The target is an RNA polymerase sigma-70 factor of the ECF subfamily: MRELTDKELLQRIQQNDVSAFETLYLRLWESLFVFAMKRLGSEDDAEDVVQEVFASLWAKRHSLQIRENFDAYLYSAVKYKVINKVAAMLQNPEKLELVRESLLPAVDNAAETLQSKELQAIVNQEVQSLPEKMREVYLLYIEQHRSVADIARVLSLSEQTVRNQLGLARTRLKKSLQHAMLFTFLC

The starting design is a 91-residue helical minibinder: LRDIAEVAETGNVDLIVEEIERWTQRGKELIASGDVAEGKAFVKKALVQNEAMYEAFEVPPEEDFDQLHEAVDEFQDTLTLLILQLAELSN

Structure prediction before any mutation:
């Protein structure tokens, strides 16, 4: 499962493979969540948006055409959901203030800047705290979008070693990010 | 301004992008003017177009994807900013 490309996972998802769906979710949710969080300023609303996007993906799985641009489909879907949340927040002054803080330039809301920068700094700090080999594998996979096979070739590792390192890195970062998001939300 | 779903039926990505850009430009003009009544009327229509774009563009042609994505992205950012401005001006 972890070795499959996004395209290969989507093909299995179209065959009702729940494990492929879970693998795709775990691979992509962090980037989509960060995007939604920056615009909504609410962890609960950002989680709702990401969950709604993946729920829609599962519901429409049989009608989707799998192409190289699937990441952009998810990105567009998140933006679509974000706009609807923002429009609905016009009736909720508390949530609207969080969105204004997130979207306005830093002329600029120190609270907005601090919340976004703190989350990004926590992610960056956790990535920098990874063991060197694990960090190299993670950055090649997440930031440069290289396949497991390509990473293995570049770093002179077996594909199984790359998969193991990615699994460990994701587990550590997910745990830390979930903890940090709860702490930031409570503050 | 034409309905994006109607233009999308042409299958011509250049025409679709041009119409999305017209919606975006109108949104930018309303941000600049601060006209609350016209802004709210536009937002109602633009939300319908945003939903129609999401439904119509599940899988765009690969060779034209970047152009379409950039246009949709700019429209959505502009619409979000207008909504926030209207909320502020309505207080």
């Amino acid at each position: 499962m972890r070795e499959l490309t996004d395209k290969e996972l989507l093909q299995r998802i179209q065959q009702n493979d729940v494990s492929a769906f879970e693998t795709l979710y775990l691979r992509l949710w962090e980037s989509l969540f960060v995007f939604a969080m920056k615009r909504l300023g609410s962890e609960d609303d950002a989680e709702d948006v990401v969950q709604e996007v993946f729920a829609s993906l599962w519901a429409k799985r049989h009608s989707l055409q799998i192409r190289e641009n699937f990441d952009a489909y998810l990105y567009s879907a998140v933006k679509y959901k974000v706009i609807n949340k923002v429009a609905a927040m016009l009736q909720n002054p508390e949530k609207l203030e969080l969105v204004r803080e997130s979207l306005l330039p830093a002329v600029d809301n120190a609270a907005e800047t601090l919340q976004s920068k703190e989350l990004q700094a926590i992610v960056n700090q956790e990535v920098q705290s990874l063991p060197e080999k694990m960090r190299e594998v993670y950055l090649l996979y997440i930031e440069q979008h290289r396949s497991v096979a390509d990473i293995a070739r570049v770093l002179s590792l077996s594909e199984q070693t790359v998969r193991n390192q990615l699994g460990l890195a994701r587990t550590r970062l997910k745990k830390s990010l979930q903890h940090a998001m709860l702490f930031t939300f409570l503050c | 301004l034409r309905d994006i779903a109607e233009v999308a039926e042409t299958g011509n990505v250049d025409l679709i992008v041009e119409e999305i850009e017209r919606w975006t430009q109108r949104g930018k003009e309303l941000i600049a003017s601060g006209d609350v009544a016209e802004g709210k009327a536009f937002v109602k229509k633009a939300l319908v177009q945003n939903e129609a774009m999401y439904e119509a563009f599940e899988v765009p042609p690969e060779e034209d994807f970047d152009q379409l994505h950039e246009a949709v992205d700019e429209f959505q950012d502009t619409l979000t900013l207008l909504i926030l401005q209207l909320a502020e001006l309505s207080n």

The target site runs from a polar patch around Lys60 and the Gln65–Asn69 loop, past Tyr73, Lys79 and Tyr80, to a hydrophobic helical surface bearing Ile83, Val86, Leu90 and Leu96. All structures and outcomes here are computed predictions, and binding was never measured. Each mutant alters the best binder so far, the incumbent, and is compared with it.

## Mutant 1

Val72Ser/Asp77Pro/Leu84Lys alters the binder's fourth helix. The starting design has no reliable placement on the target, so its contacts are unknown. The mutant is inferior by the score and also lacks a clear placement. Proline may disrupt the helix, but the three effects cannot be separated.

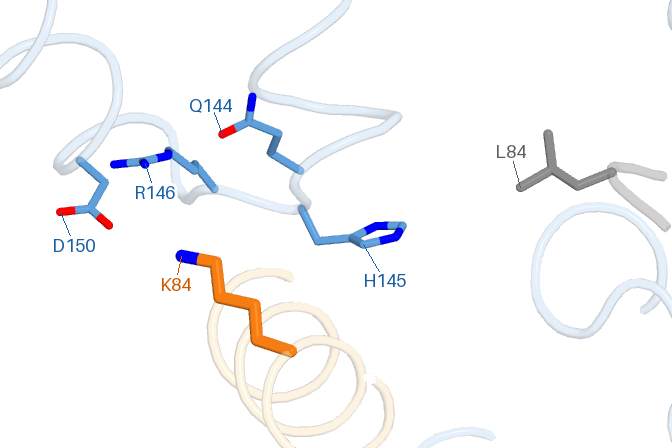
Leu84Lys with the old binder overlaid on the new pose, showing the old side chain in gray, the new in orange, and target Gln144, His145, Arg146 and Asp150 in blue. Throughout, dashed lines are the polar contacts of just the one model drawn; some don't hold up in repeat predictions, and the text doesn't count them.

## Mutant 2

Glu51Ile/Glu58Tyr/Phe65Tyr removes two negative charges from helix 3 and adds a hydroxyl to helix 4. A weaker binder is expected, and its position is too uncertain to suggest why.

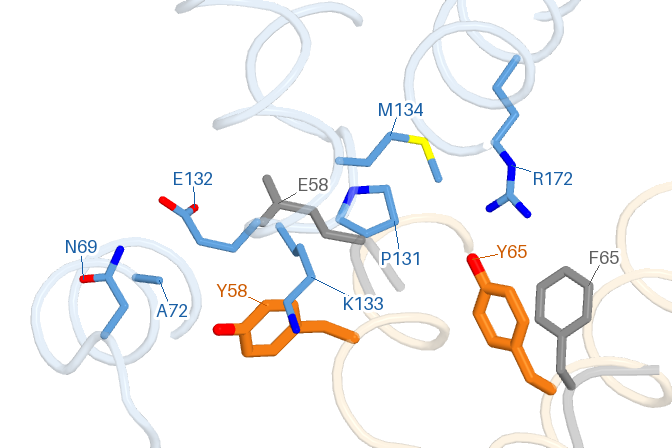
Glu58Tyr/Phe65Tyr in overlay, with target residues including Asn69, Ala72 and Lys133.

## Mutant 3

Glu51Phe exchanges one of those glutamates for an aromatic residue. The result is inferior by the score. No dependable contacts emerge, though both hydrophobic replacements tried here belong to poorer designs.

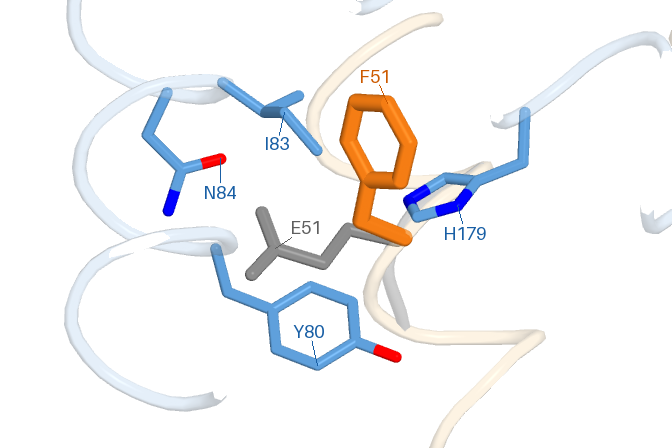
Glu51Phe in overlay, with target Tyr80, Ile83 and Asn84.

## Mutant 4

Phe65Glu/Leu79Asp/Ala87Phe makes two hydrophobic positions in helix 4 acidic and enlarges a third. This is expected to be a weaker binder. Lost hydrophobic surface could be responsible, but the complex remains ill defined.

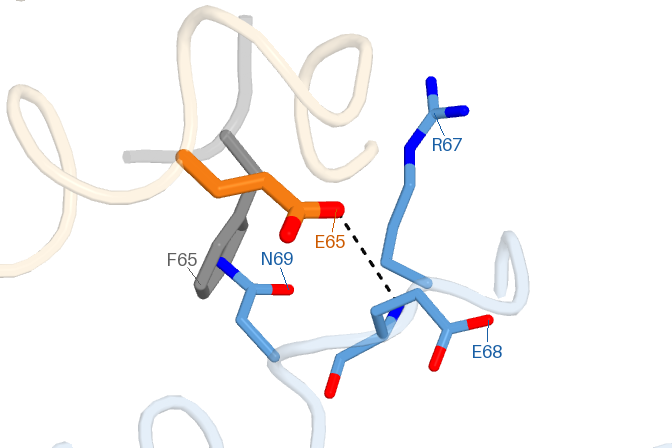
Phe65Glu in overlay, with target Arg67, Glu68 and Asn69.

## Mutant 5

Tyr54Phe removes a hydroxyl from helix 3. The score is essentially unchanged, and tyrosine stays. Phe54 is modelled against target Ala77 and Tyr80, a plausible seat for a ring that nevertheless brings no clear advantage.

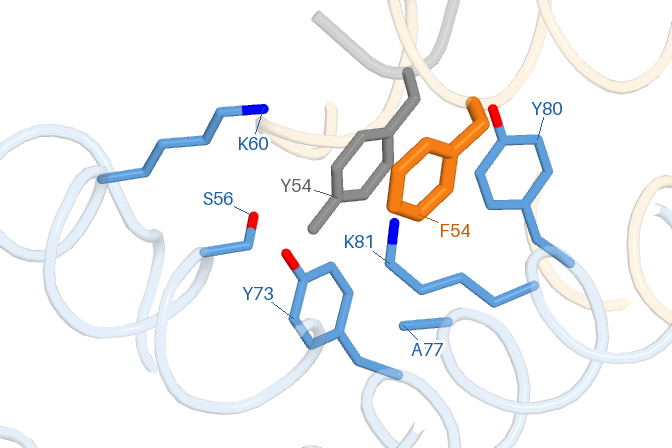
Tyr54Phe, with target Tyr73, Ala77 and Tyr80.

## Mutant 6

Leu47Phe puts a bulkier side chain on helix 3. By the score, it is inferior. The ring may fit poorly, although there are no trustworthy contacts to show this.

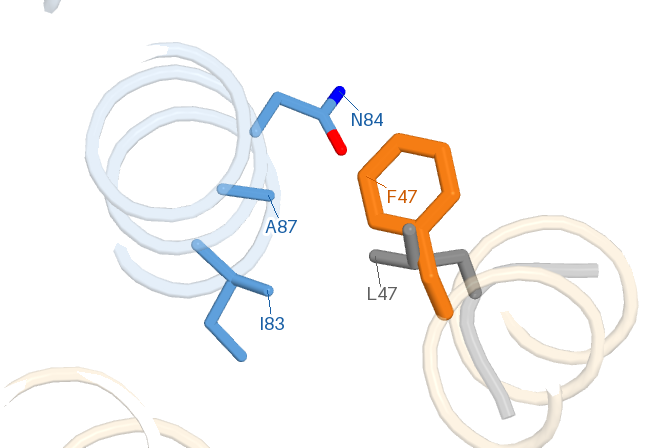
Leu47Phe, with target Ile83, Asn84 and Ala87.

## Mutant 7

Leu79Lys introduces a positive charge into helix 4. Weaker binding is expected, again without a settled placement. Together with the aspartate in mutant 4, this suggests that position 79 prefers a nonpolar residue.

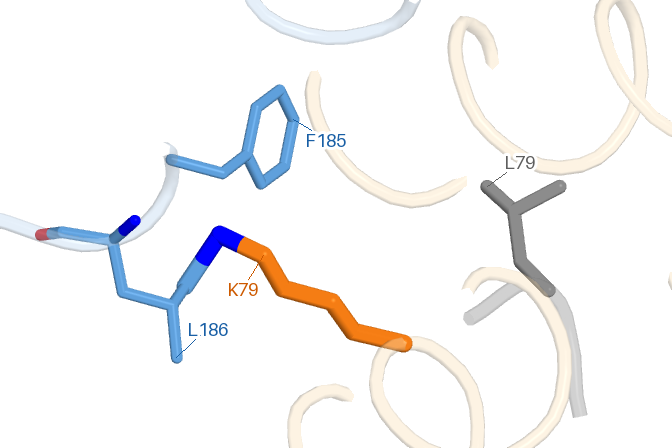
Leu79Lys in overlay, with target Phe185 and Leu186.

## Mutant 8

Ile83Val shortens a side chain in the binder's helix 4 by one carbon. It scores about level with the incumbent and is not kept. How it sits on the target is unresolved.

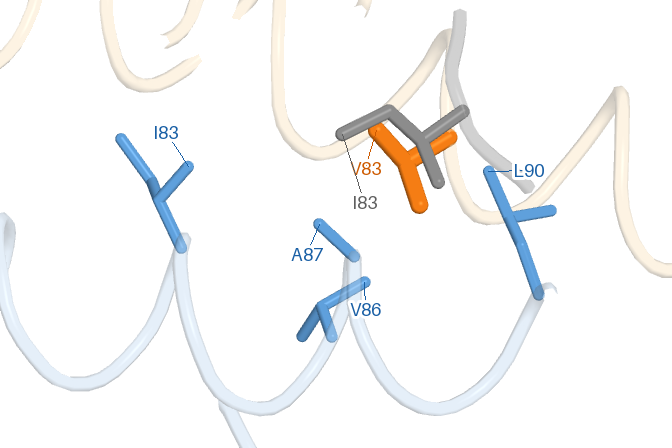
Binder Ile83Val, with target Ile83, Val86, Ala87 and Leu90.

## Mutant 9

Ala87Ile enlarges a small residue near the end of helix 4. The mutant is superior by the score and becomes the incumbent. Ile87 rests against target Met89, Leu90 and Leu96, probably anchoring the helix on a hydrophobic patch that alanine is too short to fill. Phenylalanine at this position, in mutant 4, came with two new charges and cannot be judged separately.

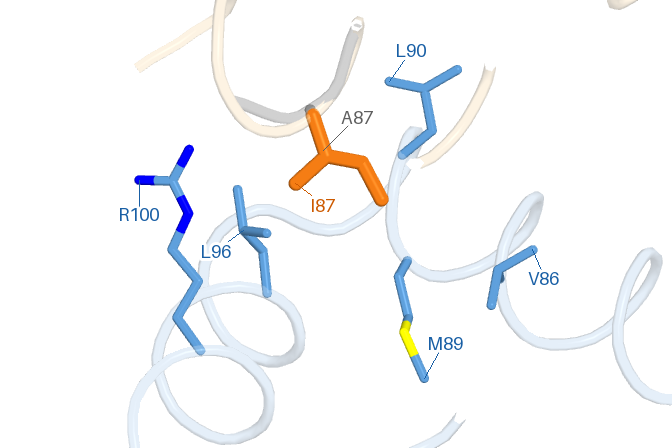
Ala87Ile in overlay, with target Met89, Leu90 and Leu96.

## Mutant 10

Pro60Thr changes the loop between helices 3 and 4, where proline lies against target Arg67 and hydrogen-bonds to it through the backbone. This is expected to be a much stronger binder, and it is carried forward.

Thr60 keeps only the hydrogen bond. Elsewhere, binder Phe57 meets target Tyr73 and Ser76, and binder Glu62 bonds to the backbone of target Glu68, while contacts with target Gln65 and Asn69 are lost. Removing proline's constraint probably lets the flanking helices settle more favorably.

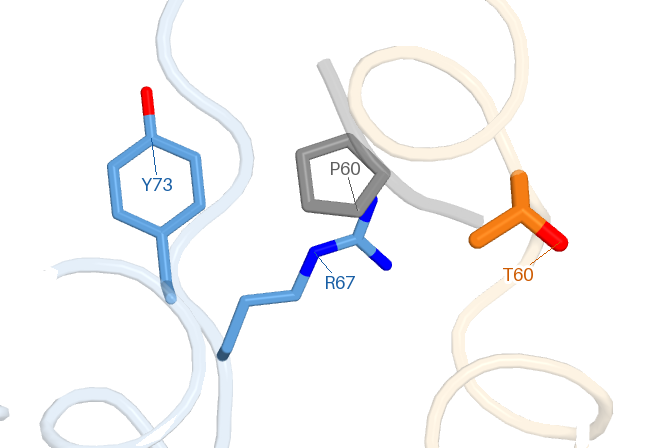
Pro60Thr, with target Arg67 and Tyr73.

## Mutant 11

Phe57Leu replaces the ring touching target Tyr73 and Ser76, at a position whose backbone bonds to Arg67. The score hardly moves, so the incumbent stands. Leucine retains the bond but not the packing. Binder Tyr54 gains packing and a hydrogen bond with target Tyr73, while binder Asn50 leaves target Tyr80 and Ile83. These changes appear to cancel.

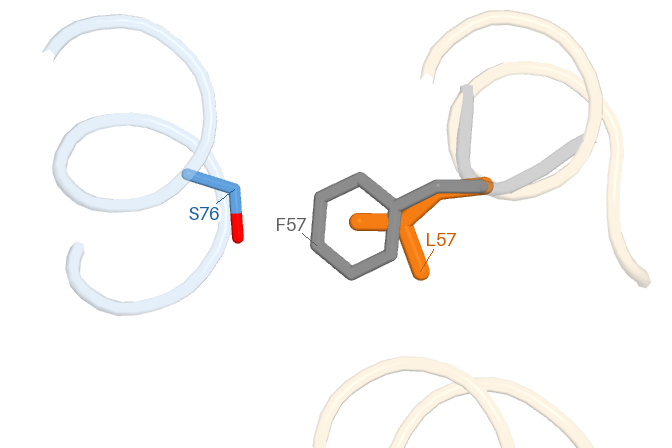
Phe57Leu in overlay, with target Ser76.

## Mutant 12

Glu58Arg reverses a charge. The glutamate forms a salt bridge with target Lys60, packs and hydrogen-bonds with Tyr73, and bonds through its backbone to Arg67. The mutant is far inferior by the score.

Arginine finds hydrogen bonds to target Ser63 and Gln65 but brings its positive charge beside Lys60, and binder Glu62 loses its bonds to target Arg67 and Glu68. Repulsion and these losses likely outweigh the gains, which include a salt bridge from binder Glu55 to Lys60.

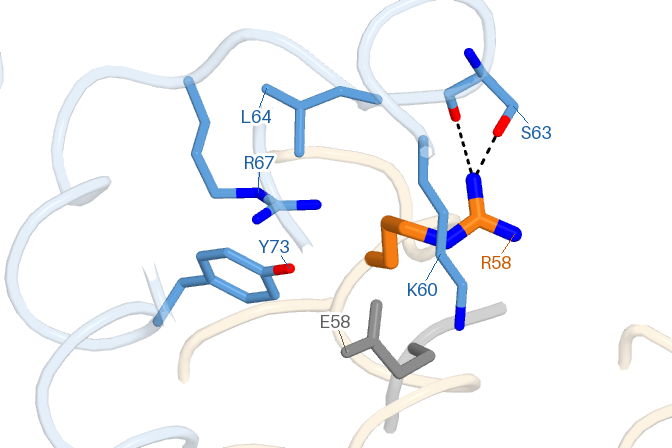
Glu58Arg, with target Lys60, Ser63, Arg67 and Tyr73.

## Mutant 13

Leu1Met/Glu62Asp/His69Asn alters the amino terminus and helix 4. Leu1 has no lasting target contact, and His69 lies against target Ala72. Glu62 packs and forms a salt bridge with target Arg67, and bonds to the Glu68 backbone. A much weaker binder is expected.

Asp62 keeps only the salt bridge, Asn69 merely grazes target Ala72 and Ser76, and Met1 remains unengaged. Reduced reach at 62 and 69 is a likely cause, though neither mutation is tested alone.

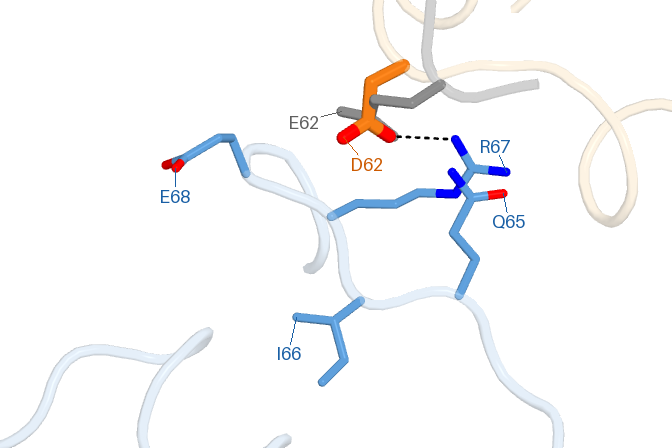
Glu62Asp, with target Gln65, Ile66, Arg67 and Glu68.

## Mutant 14

Phe57Leu/Thr80Leu/Leu84Tyr combines the mutation of mutant 11 with two in helix 4, where Thr80 only brushes target Ile83 and Leu84 contacts Val86. Superior by the score, it becomes the incumbent.

Leu80 packs against target Ile83. Tyr84 keeps the Val86 contact, reaches target Leu103 and hydrogen-bonds to the Arg39 backbone. The shifts at binder Tyr54 and Asn50 recur, and the backbone of binder Val59 bonds to target Gln65. Because Phe57Leu alone is neutral, the gain probably comes from one or both larger side chains.

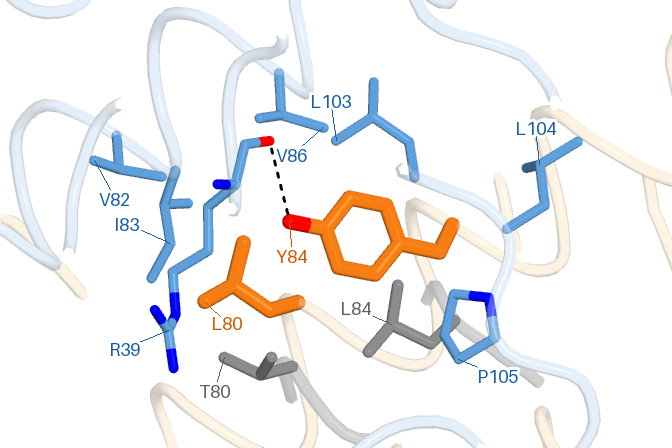
Thr80Leu/Leu84Tyr, with target Arg39, Ile83, Val86 and Leu103.

## Mutant 15

Glu58Asp shortens the acidic residue engaging target Lys60, Arg67 and Tyr73. Predicted binding is about the same, and glutamate is retained. Aspartate preserves all those contacts, although binder Tyr54 loses target Tyr73. Set beside Glu58Arg, this suggests that charge matters more than length here.

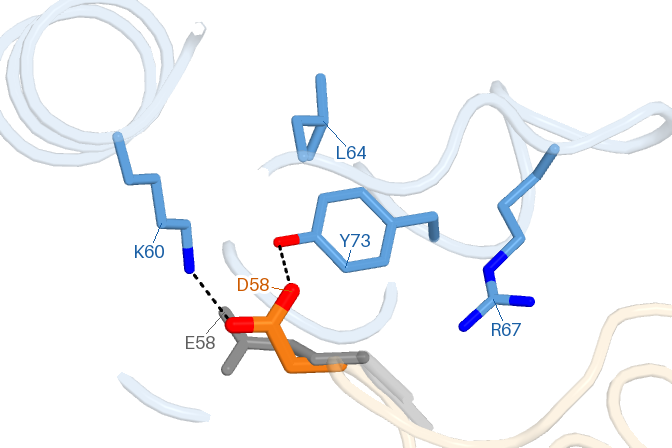
Glu58Asp, with target Lys60, Leu64, Arg67 and Tyr73.

## What the target asks of a binder

The best design is mutant 14, which carries Phe57Leu/Pro60Thr/Thr80Leu/Leu84Tyr/Ala87Ile. It is far superior to the start by the score, with a confidently predicted interface.

Its sequence is: LRDIAEVAETGNVDLIVEEIERWTQRGKELIASGDVAEGKAFVKKALVQNEAMYEALEVTPEEDFDQLHEAVDEFQDTLLLLIYQLIELSN

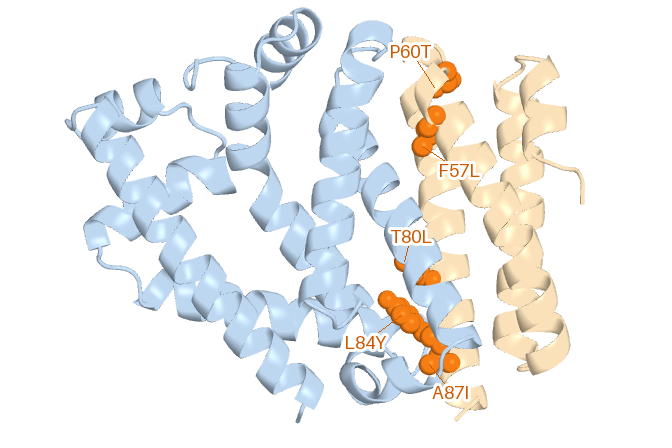
The final complex, with the target pale blue, the binder pale orange and side chains differing from the start as orange spheres.

On the target's hydrophobic surface, the predictions favor substantial nonpolar side chains from helix 4. Binder Leu79 and Leu80 cover target Ile83, while binder Ile83, Leu86 and Ile87 gather around target Leu90. At the edge, binder Tyr84 combines packing with a hydrogen bond. Midway along the site, binder Asp73 and Asp77 pair with target Lys79, and binder Glu51 and Tyr54 lie against target Tyr80.

At the polar end, they favor an acid of either length at binder position 58, facing target Lys60, and threonine over proline at 60, where the binder's backbone engages target Arg67. Binder Glu62, Phe65 and His69 complete this region around target Arg67 and Ala72.

The predictions argue against a positive charge at binder position 58 or 79, phenylalanine at 47 or 51 and, less certainly, shortening residues 62 and 69 together.